# Shaping a minibinder against a cyclophilin-like protein

The target is a cyclophilin-like domain-containing protein from the Bacillaceae, and the sequence here may be just one domain of it. The site lies mainly on its strands, where Phe, Val and Trp side chains sit among several acidic ones.

Target: MRSFSGKIMVQEEKGSEVLMLRTIPVAKLFALYNEEEIELSIYQLNPLAGKNLVKSYQGIAEVFFFEGNQMFYTGTKYVNDFWVNDEDIIQELETLVGKDVIILVNNRKIK

Starting minibinder, 67 residues: GPSSREVRLPDGSRVRLSAVLLDNLGPPRLRRLEEVARTAKSREEFEAYVAFLEKRVARRRAARAAQ

A model of the two together, with the target as the first chain:
């Protein structure tokens, strides 16, 4: 099981928006799970009540992350896509922009 | 003219989308594809995204055939 935590943010670049967990594109963090069966749980952190489960997903992850040589270029943007069990994770995380979250991922090959 | 479609990218280049892709992607993924087409900065980036979607379509078709 892996845990990723931080604030969901949007990086805007030339009319496009990239969803970030802190400073890293979300799709980049999860790209290694592409085509794997996973369990994914999203928690929102509450300063007073700890953490609250927002939603859980189980199924095949479909993750697309493309990164050009953008460190010194303004014309390249991140293209991000992240689905689990045919549900749109990017759309879910967009509702959490500005909030601190914990995302738990379990990659279990069932035997 | 319903089988395949050519898409123009922001840099002026053009990419052909197969009928198999377009007919099997479904509305949410088609909306995302159109958004990516409007914002992709290179043909290479967009073709990589199309290949990603084609893999999804192939996987779903294989699953349906297997029952």

All structures and binding effects here come from computer modelling, not measurement.

The binder meets the site with helices 2 and 3. Its Ala48, Tyr49 and Phe52 cover the target's Phe64, while its Arg29, Arg32, Arg56, Arg59 and Arg60 pair with the target's Glu62, Asp81 and Asp86. Each variant is built from and compared with the parent, the best design so far.

## The acidic patch and the aromatic strand

The p.Arg29Ile/p.Glu45Phe/p.Phe52Glu variant is predicted to bind far worse. In the parent, Arg29 forms salt bridges with the target's Glu62 and Asp86 and rests on its Trp83, while Phe52 covers target residues 62 to 64 and Asp81. The variant has no reliable pose, but losing a positive charge and adding a negative one among those acids is a likely cause.

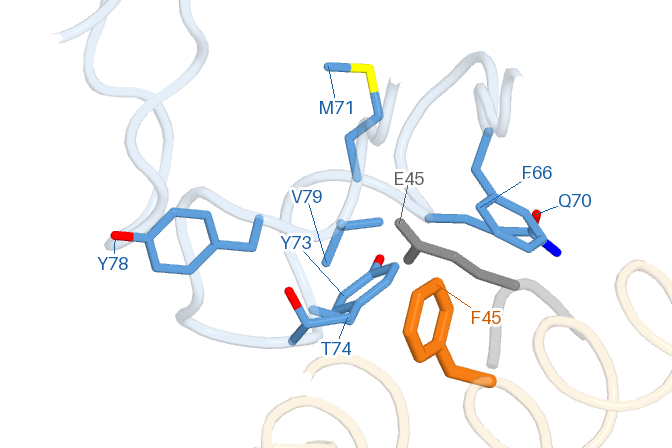
The site of p.Glu45Phe near target Phe66, Tyr73 and Val79, with the old side chain gray, the new one orange and target residues blue. Each close-up shows one of several predicted models, with close polar atoms joined by dashes; the description keeps to bonds found in a majority of the models.

For p.Arg29Lys/p.Glu44Ala/p.Ala48Gly, the prediction is a large setback, again with no trustworthy pose. Lysine keeps the charge but lacks arginine's broad, flat tip. The other two mutations trim side chains that touch the target's Phe66, and Ala48 also loses the methyl group facing its Phe64.

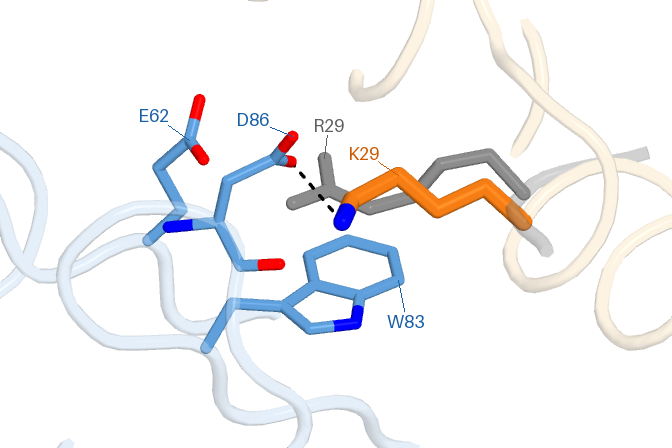
The p.Arg29Lys mutation with target Glu62, Trp83 and Asp86.

With p.Pro28Glu/p.Glu45Ile/p.Tyr49Ile, the interface is expected to be weaker, and the binder's position becomes uncertain. The parent's Tyr49 lies against the target's Phe64 and Val79 and hydrogen-bonds to its Asp81. Isoleucine cannot make that bond, and Glu28 may bring an unwelcome charge near an acidic surface.

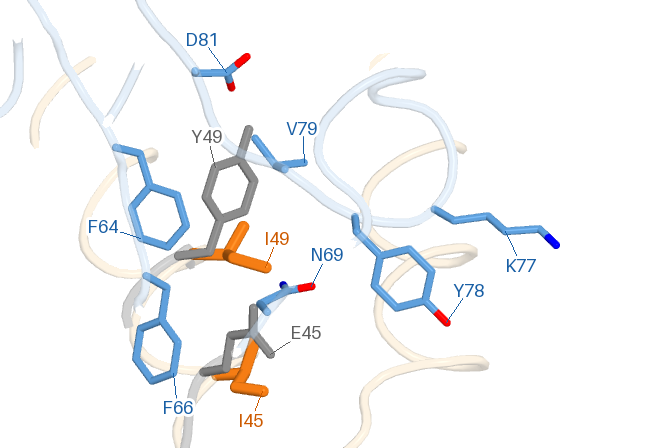
The p.Glu45Ile/p.Tyr49Ile mutations with target Phe64, Phe66, Val79 and Asp81.

With p.Arg56Asn/p.Arg59Lys installed, the design is a poorer binder in the model. Both original arginines pair with the target's Glu62, and Arg56 also reaches its Asp86. No dependable pose emerges, though short, neutral asparagine is an unlikely substitute for that double salt bridge.

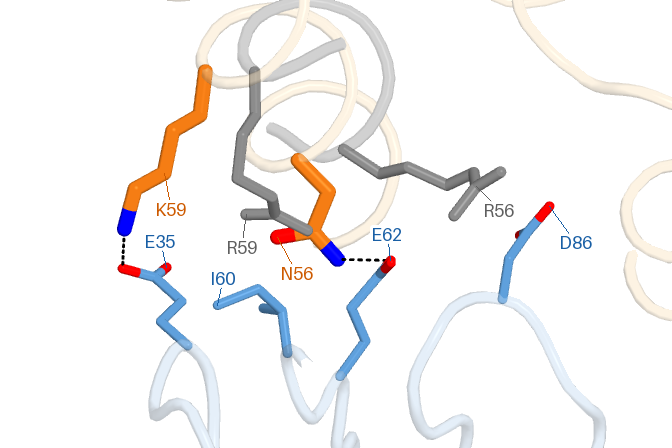
The p.Arg56Asn/p.Arg59Lys mutations with target Glu35, Glu62 and Asp86.

The p.Arg29Val/p.Arg59His variant is predicted to bind much worse and cannot be placed with confidence. Valine is uncharged and histidine mostly so, which probably deprives the target's Glu62 of two partners at once.

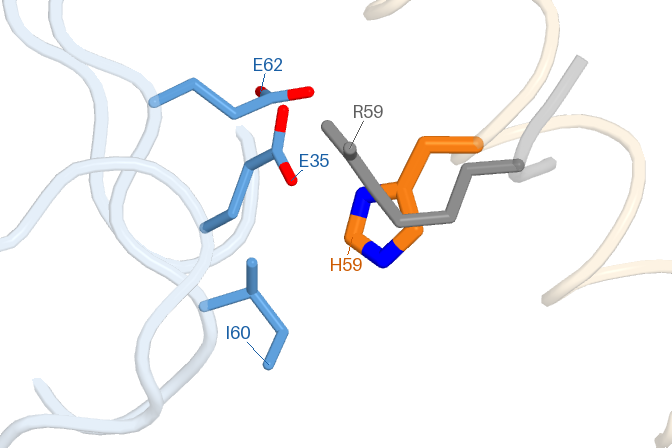
The p.Arg59His mutation with target Glu35, Ile60 and Glu62.

## The rim and the central contacts

The modelled result of p.Glu44Asn/p.Lys55Leu is a setback. Leu55 settles against the target's Glu35, which the lysine only grazed, but offers it no complementary charge. Meanwhile, Asn44 keeps little of the contact with the target's Phe66, and the binder's Lys41 leaves the target's Lys77. The new packing apparently fails to cover these losses.

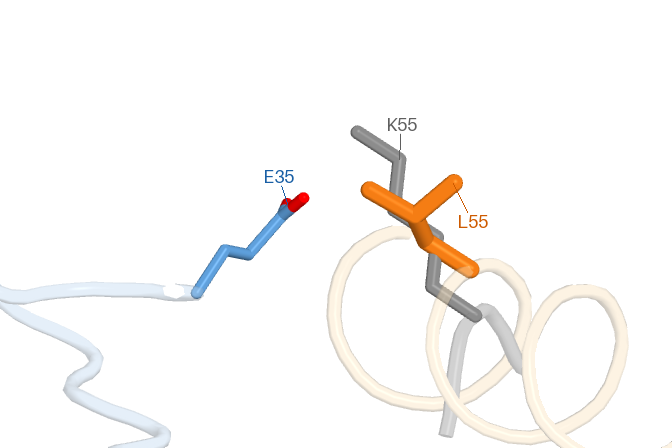
The p.Lys55Leu mutation beside target Glu35.

For p.Arg29Leu/p.Arg56Leu, the computed interface is weaker, with no clear pose. Each of these arginines spans the target's Glu62 and Asp86 in the parent. Leucine can mimic the greasy stem of arginine, but these positions seem to need the charged tip.

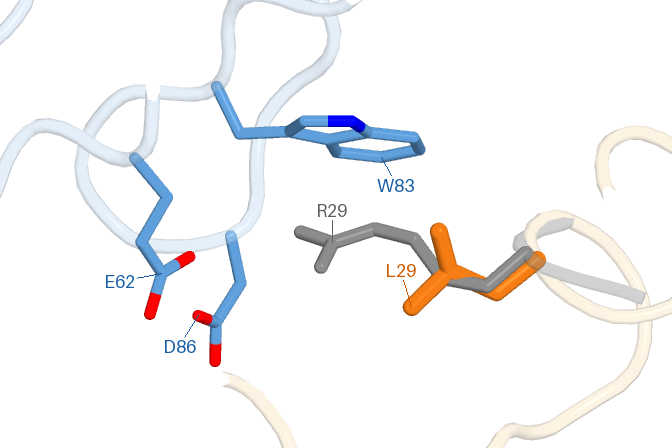
The p.Arg29Leu mutation with target Glu62, Trp83 and Asp86.

Carrying p.Arg29Lys/p.Tyr49Phe, the design is expected to be an inferior binder. Both swaps are conservative, yet the pose becomes unreliable. Phenylalanine lacks the hydroxyl that Tyr49 offers the target's Asp81, and lysine may span two acids less well than arginine. Either could be responsible.

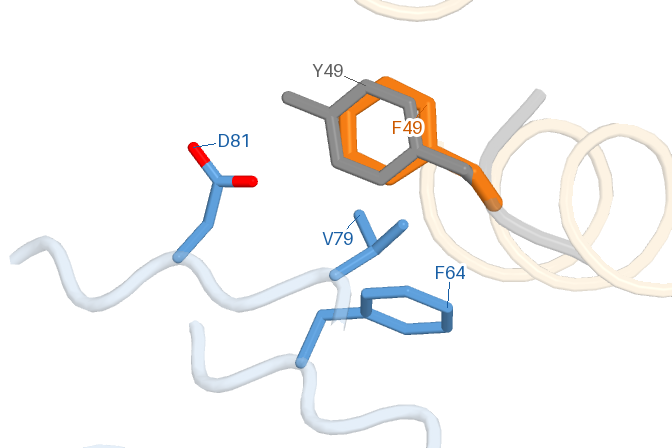
The p.Tyr49Phe mutation with target Phe64, Val79 and Asp81.

The p.Thr39Ser/p.Lys41Asp/p.Arg59Gln variant binds worse in the prediction. Asp41 gains a salt bridge to the target's Lys77, and Ser39 holds that residue through a backbone hydrogen bond but loses threonine's packing. Gln59 trades the salt bridge with target Glu62 for a hydrogen bond to target Glu35. The binder's Arg60 picks up Glu62, but its Arg56 loses target Asp86 and its Phe52 leaves target Asp81. A new charge pair at the rim does not seem to pay for the disturbance.

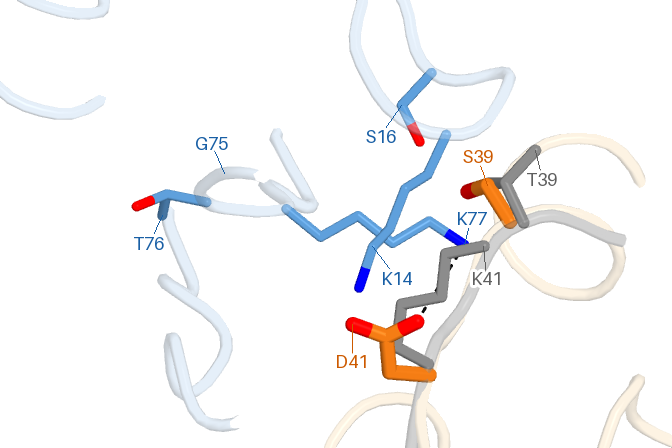
The p.Lys41Asp/p.Thr39Ser mutations with target Lys14, Ser16 and Lys77.

## Around the binder's Phe52

For p.Phe52Leu/p.Arg59Lys, the forecast is a major setback, without a credible pose. Both mutations preserve general character, but leucine probably cannot cover the target's Glu62, Val63 and Phe64 as a flat ring does.

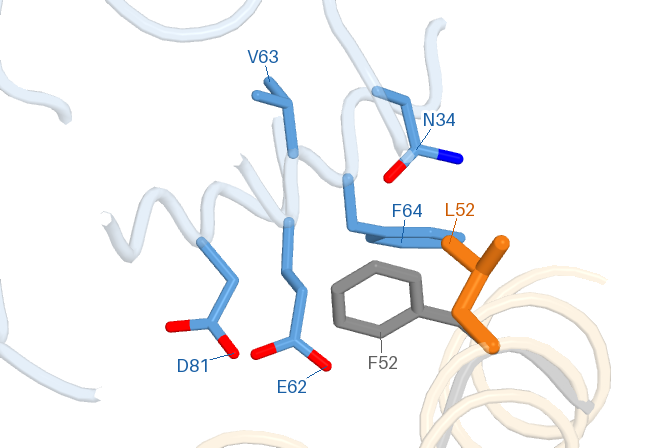
The p.Phe52Leu mutation, laid onto the parent's pose, with target Glu62, Val63, Phe64 and Asp81.

With p.Arg32Ser/p.Phe52Leu/p.Arg59Gln, the modelled interface is far weaker, and the docking is again uncertain. Besides the ring, this variant gives up the charges that pair Arg32 with the target's Asp81 and Arg59 with its Glu62. The three losses cannot be separated.

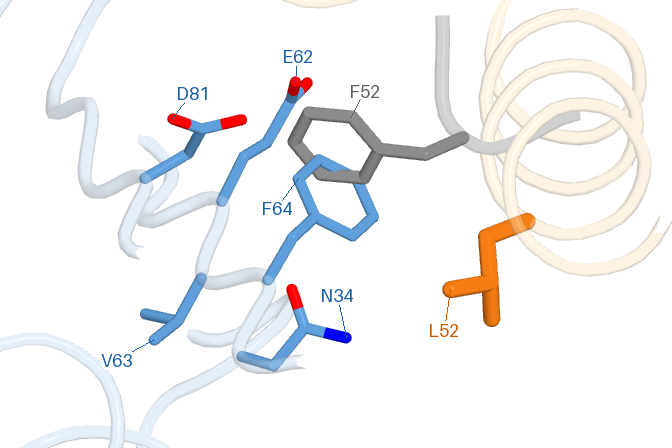
The p.Phe52Leu mutation with target Asn34, Glu62, Phe64 and Asp81.

With p.Arg32Tyr/p.Phe52Trp/p.Arg59Leu in place, the design is predicted to be a far poorer binder and finds no convincing pose. Tryptophan keeps position 52 aromatic but may be too bulky. The same two arginines are also gone, so the larger ring is not tested alone.

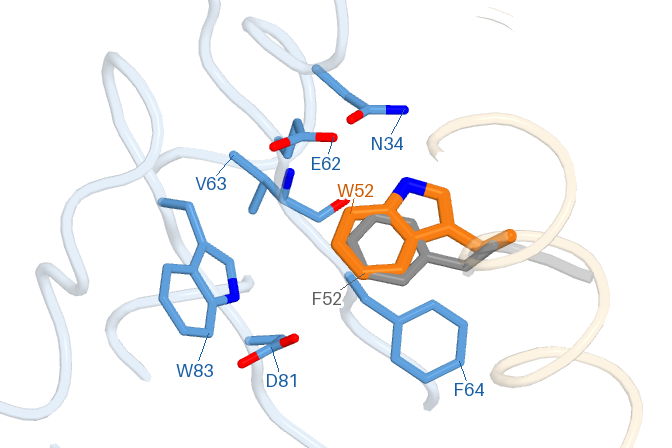
The p.Phe52Trp mutation, laid onto the parent's pose, with target Glu62, Phe64, Asp81 and Trp83.

The p.Arg29Pro/p.Phe52Gln variant is expected to bind far worse. With no firm pose, the explanation rests on chemistry: proline removes two salt bridges and may distort helix 2, while glutamine offers the target's Phe64 a polar amide in place of a ring.

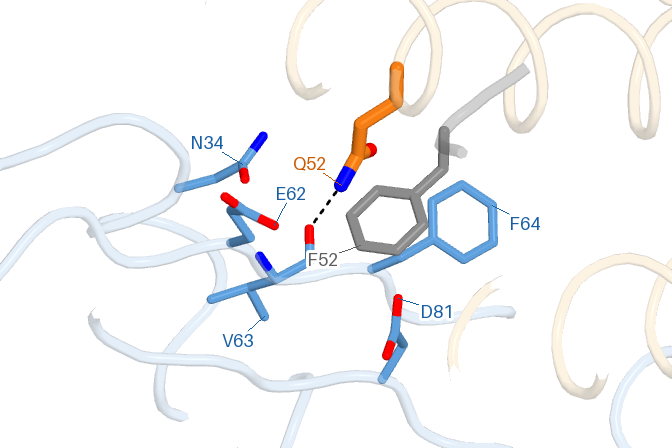
The p.Phe52Gln mutation with target Glu62, Val63 and Phe64.

## The edge by the target's Phe66 and Val79

In the model, p.Glu45Ile/p.Arg56Lys/p.Arg59His is a step backward. Ile45 keeps the glutamate's contacts with the target's Phe66 and Val79 and adds its Gly68. However, Lys56 holds target Glu62 without reaching Asp86, His59 has no lasting partner, and the binder's Phe52 slips off target Asp81. The thinner charge network plausibly outweighs any extra packing.

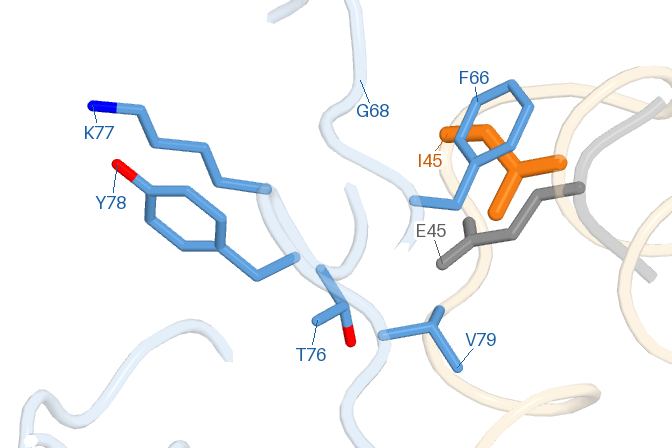
The p.Glu45Ile mutation with target Phe66, Gly68 and Val79.

For p.Asn24Lys/p.Glu45Gly, the interface is predicted to be far stronger, and this variant becomes the parent. Position 24, in helix 1, makes no persistent contact before or after. Gly45 only brushes the target's Phe64, Phe66 and Val79. The binder's Pro28 now rests on target Trp83, while its Lys41, Ala48 and Phe52 let go of target Lys77, Phe66 and Asp81, respectively.

These contacts do not readily explain the gain. Removing a carboxylate from a hydrophobic patch may help, as may making the binder more positive opposite an acidic site, but neither mutation is tested alone.

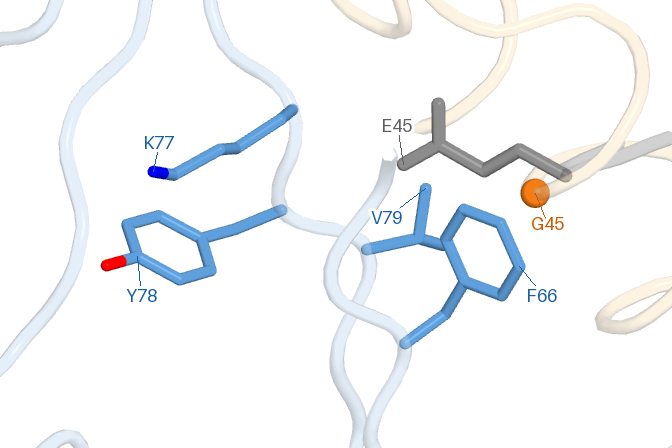
The p.Glu45Gly mutation with target Phe66, Lys77, Tyr78 and Val79.

## Helix 2 and the loop beyond it

With p.Arg29Leu/p.Arg32Phe added, the design is computed to be a much poorer binder. In the new parent, Arg32 pairs with both Asp81 and Asp88 of the target. Here the binder shifts: Leu29 loses regular contact, and Phe32 lands on the target's Tyr73 and Thr76. The binder's Pro28 leaves target Trp83, and its Lys41 comes close to the like-charged target Lys14. The two arginines appear to help hold helix 2 in position.

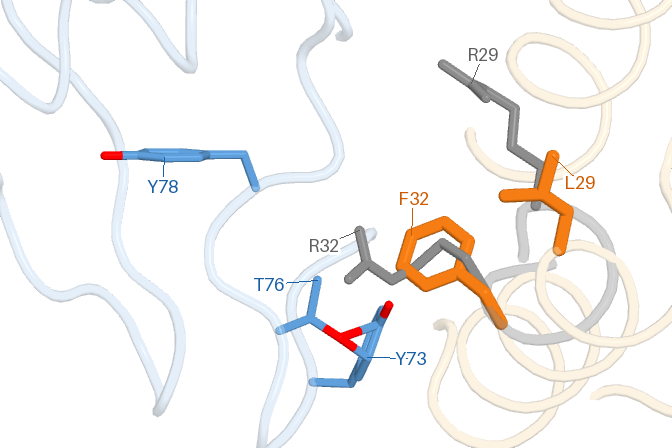
The p.Arg32Phe/p.Arg29Leu mutations with target Tyr73, Thr76 and Tyr78, and the old binder laid onto the new pose.

The p.Glu35Met/p.Lys41Ala/p.Lys55Arg variant is predicted to bind better and takes over as the parent. The binder's residue 35 has no consistent contact in either form. Ala41 sits against the target's Tyr73, whereas the lysine lay on its Gly75 and Thr76. Arg55 only skims the target's Glu35, with which Lys55 had a salt bridge in the parent. A small, neutral residue may suit a loop facing the target's lysines, though the contacts leave the source of the gain unclear.

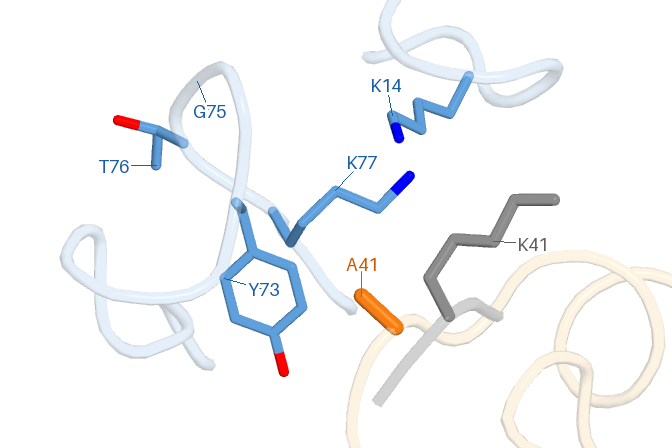
The p.Lys41Ala mutation with target Lys14, Tyr73, Gly75, Thr76 and Lys77.

For p.Val7Glu/p.Arg32Asn, the predicted outcome is a large setback. Position 7, in the binder's first strand, stays out of regular contact, but Asn32 loses both salt bridges to the target's Asp81 and Asp88. The pose moves, separating the binder's Arg29 from target Glu62 and Asp86 and its Thr39 from target Ser16. New packing by Arg56 and Arg59 does not compensate. Losing Arg32 is the likelier cause, although Glu7 could also unsettle the fold.

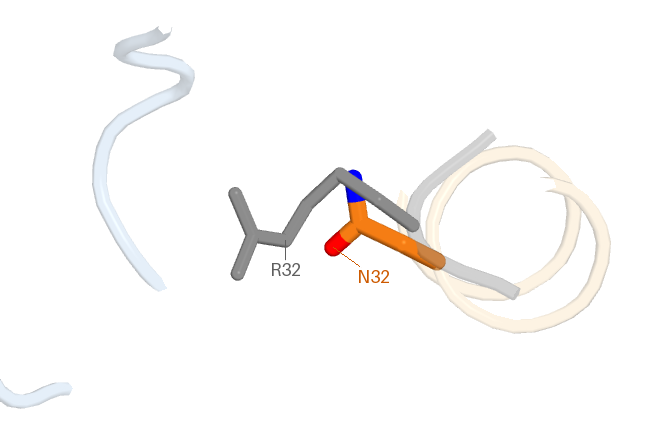
The p.Arg32Asn mutation, with the old binder laid onto the new pose and no target residue close enough to draw.

## What the target wants

The best design carries p.Asn24Lys/p.Glu35Met/p.Lys41Ala/p.Glu45Gly/p.Lys55Arg. It has a confidently modelled interface and is predicted to bind far better than the starting design.

Final sequence: GPSSREVRLPDGSRVRLSAVLLDKLGPPRLRRLEMVARTAASREGFEAYVAFLERRVARRRAARAAQ

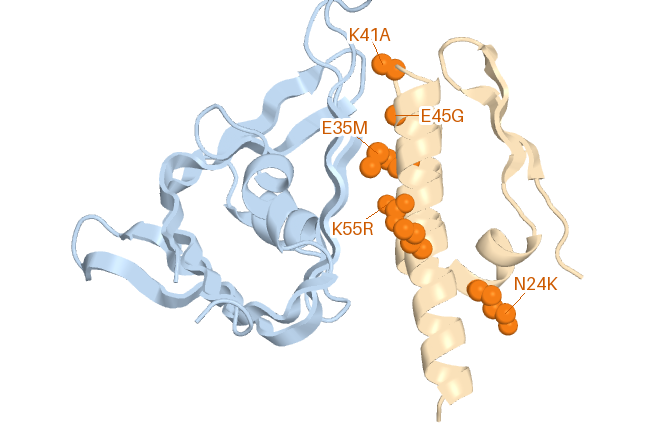
The final complex, with the target pale blue, the binder pale orange and side chains that differ from the start as orange spheres.

The predictions favor an aromatic center bordered by arginines. The binder's Phe52 and Tyr49, helped by Ala48, cover the target's Phe64, and the tyrosine hydroxyl bonds to target Asp81. Arg29 and Arg56 each span the target's Glu62 and Asp86, Arg32 spans its Asp81 and Asp88, Arg59 spans its Glu35 and Glu62, and Arg60 adds another link to its Asp86.

Around this center, the binder's Pro28, Val36 and Glu44 rest on the target's Trp83, Val79 and Phe66, respectively. The favored designs have glycine at binder position 45, alanine at 41 and a more positive overall charge. Because mutations always come in groups, these preferences are inferences.

The predictions argue against replacing the arginines at 29, 32, 56 or 59, even with lysine where that is tried, and against altering Tyr49 or Phe52. Every variant that does so is computed to bind worse, and extra contacts at the rim never make up the difference.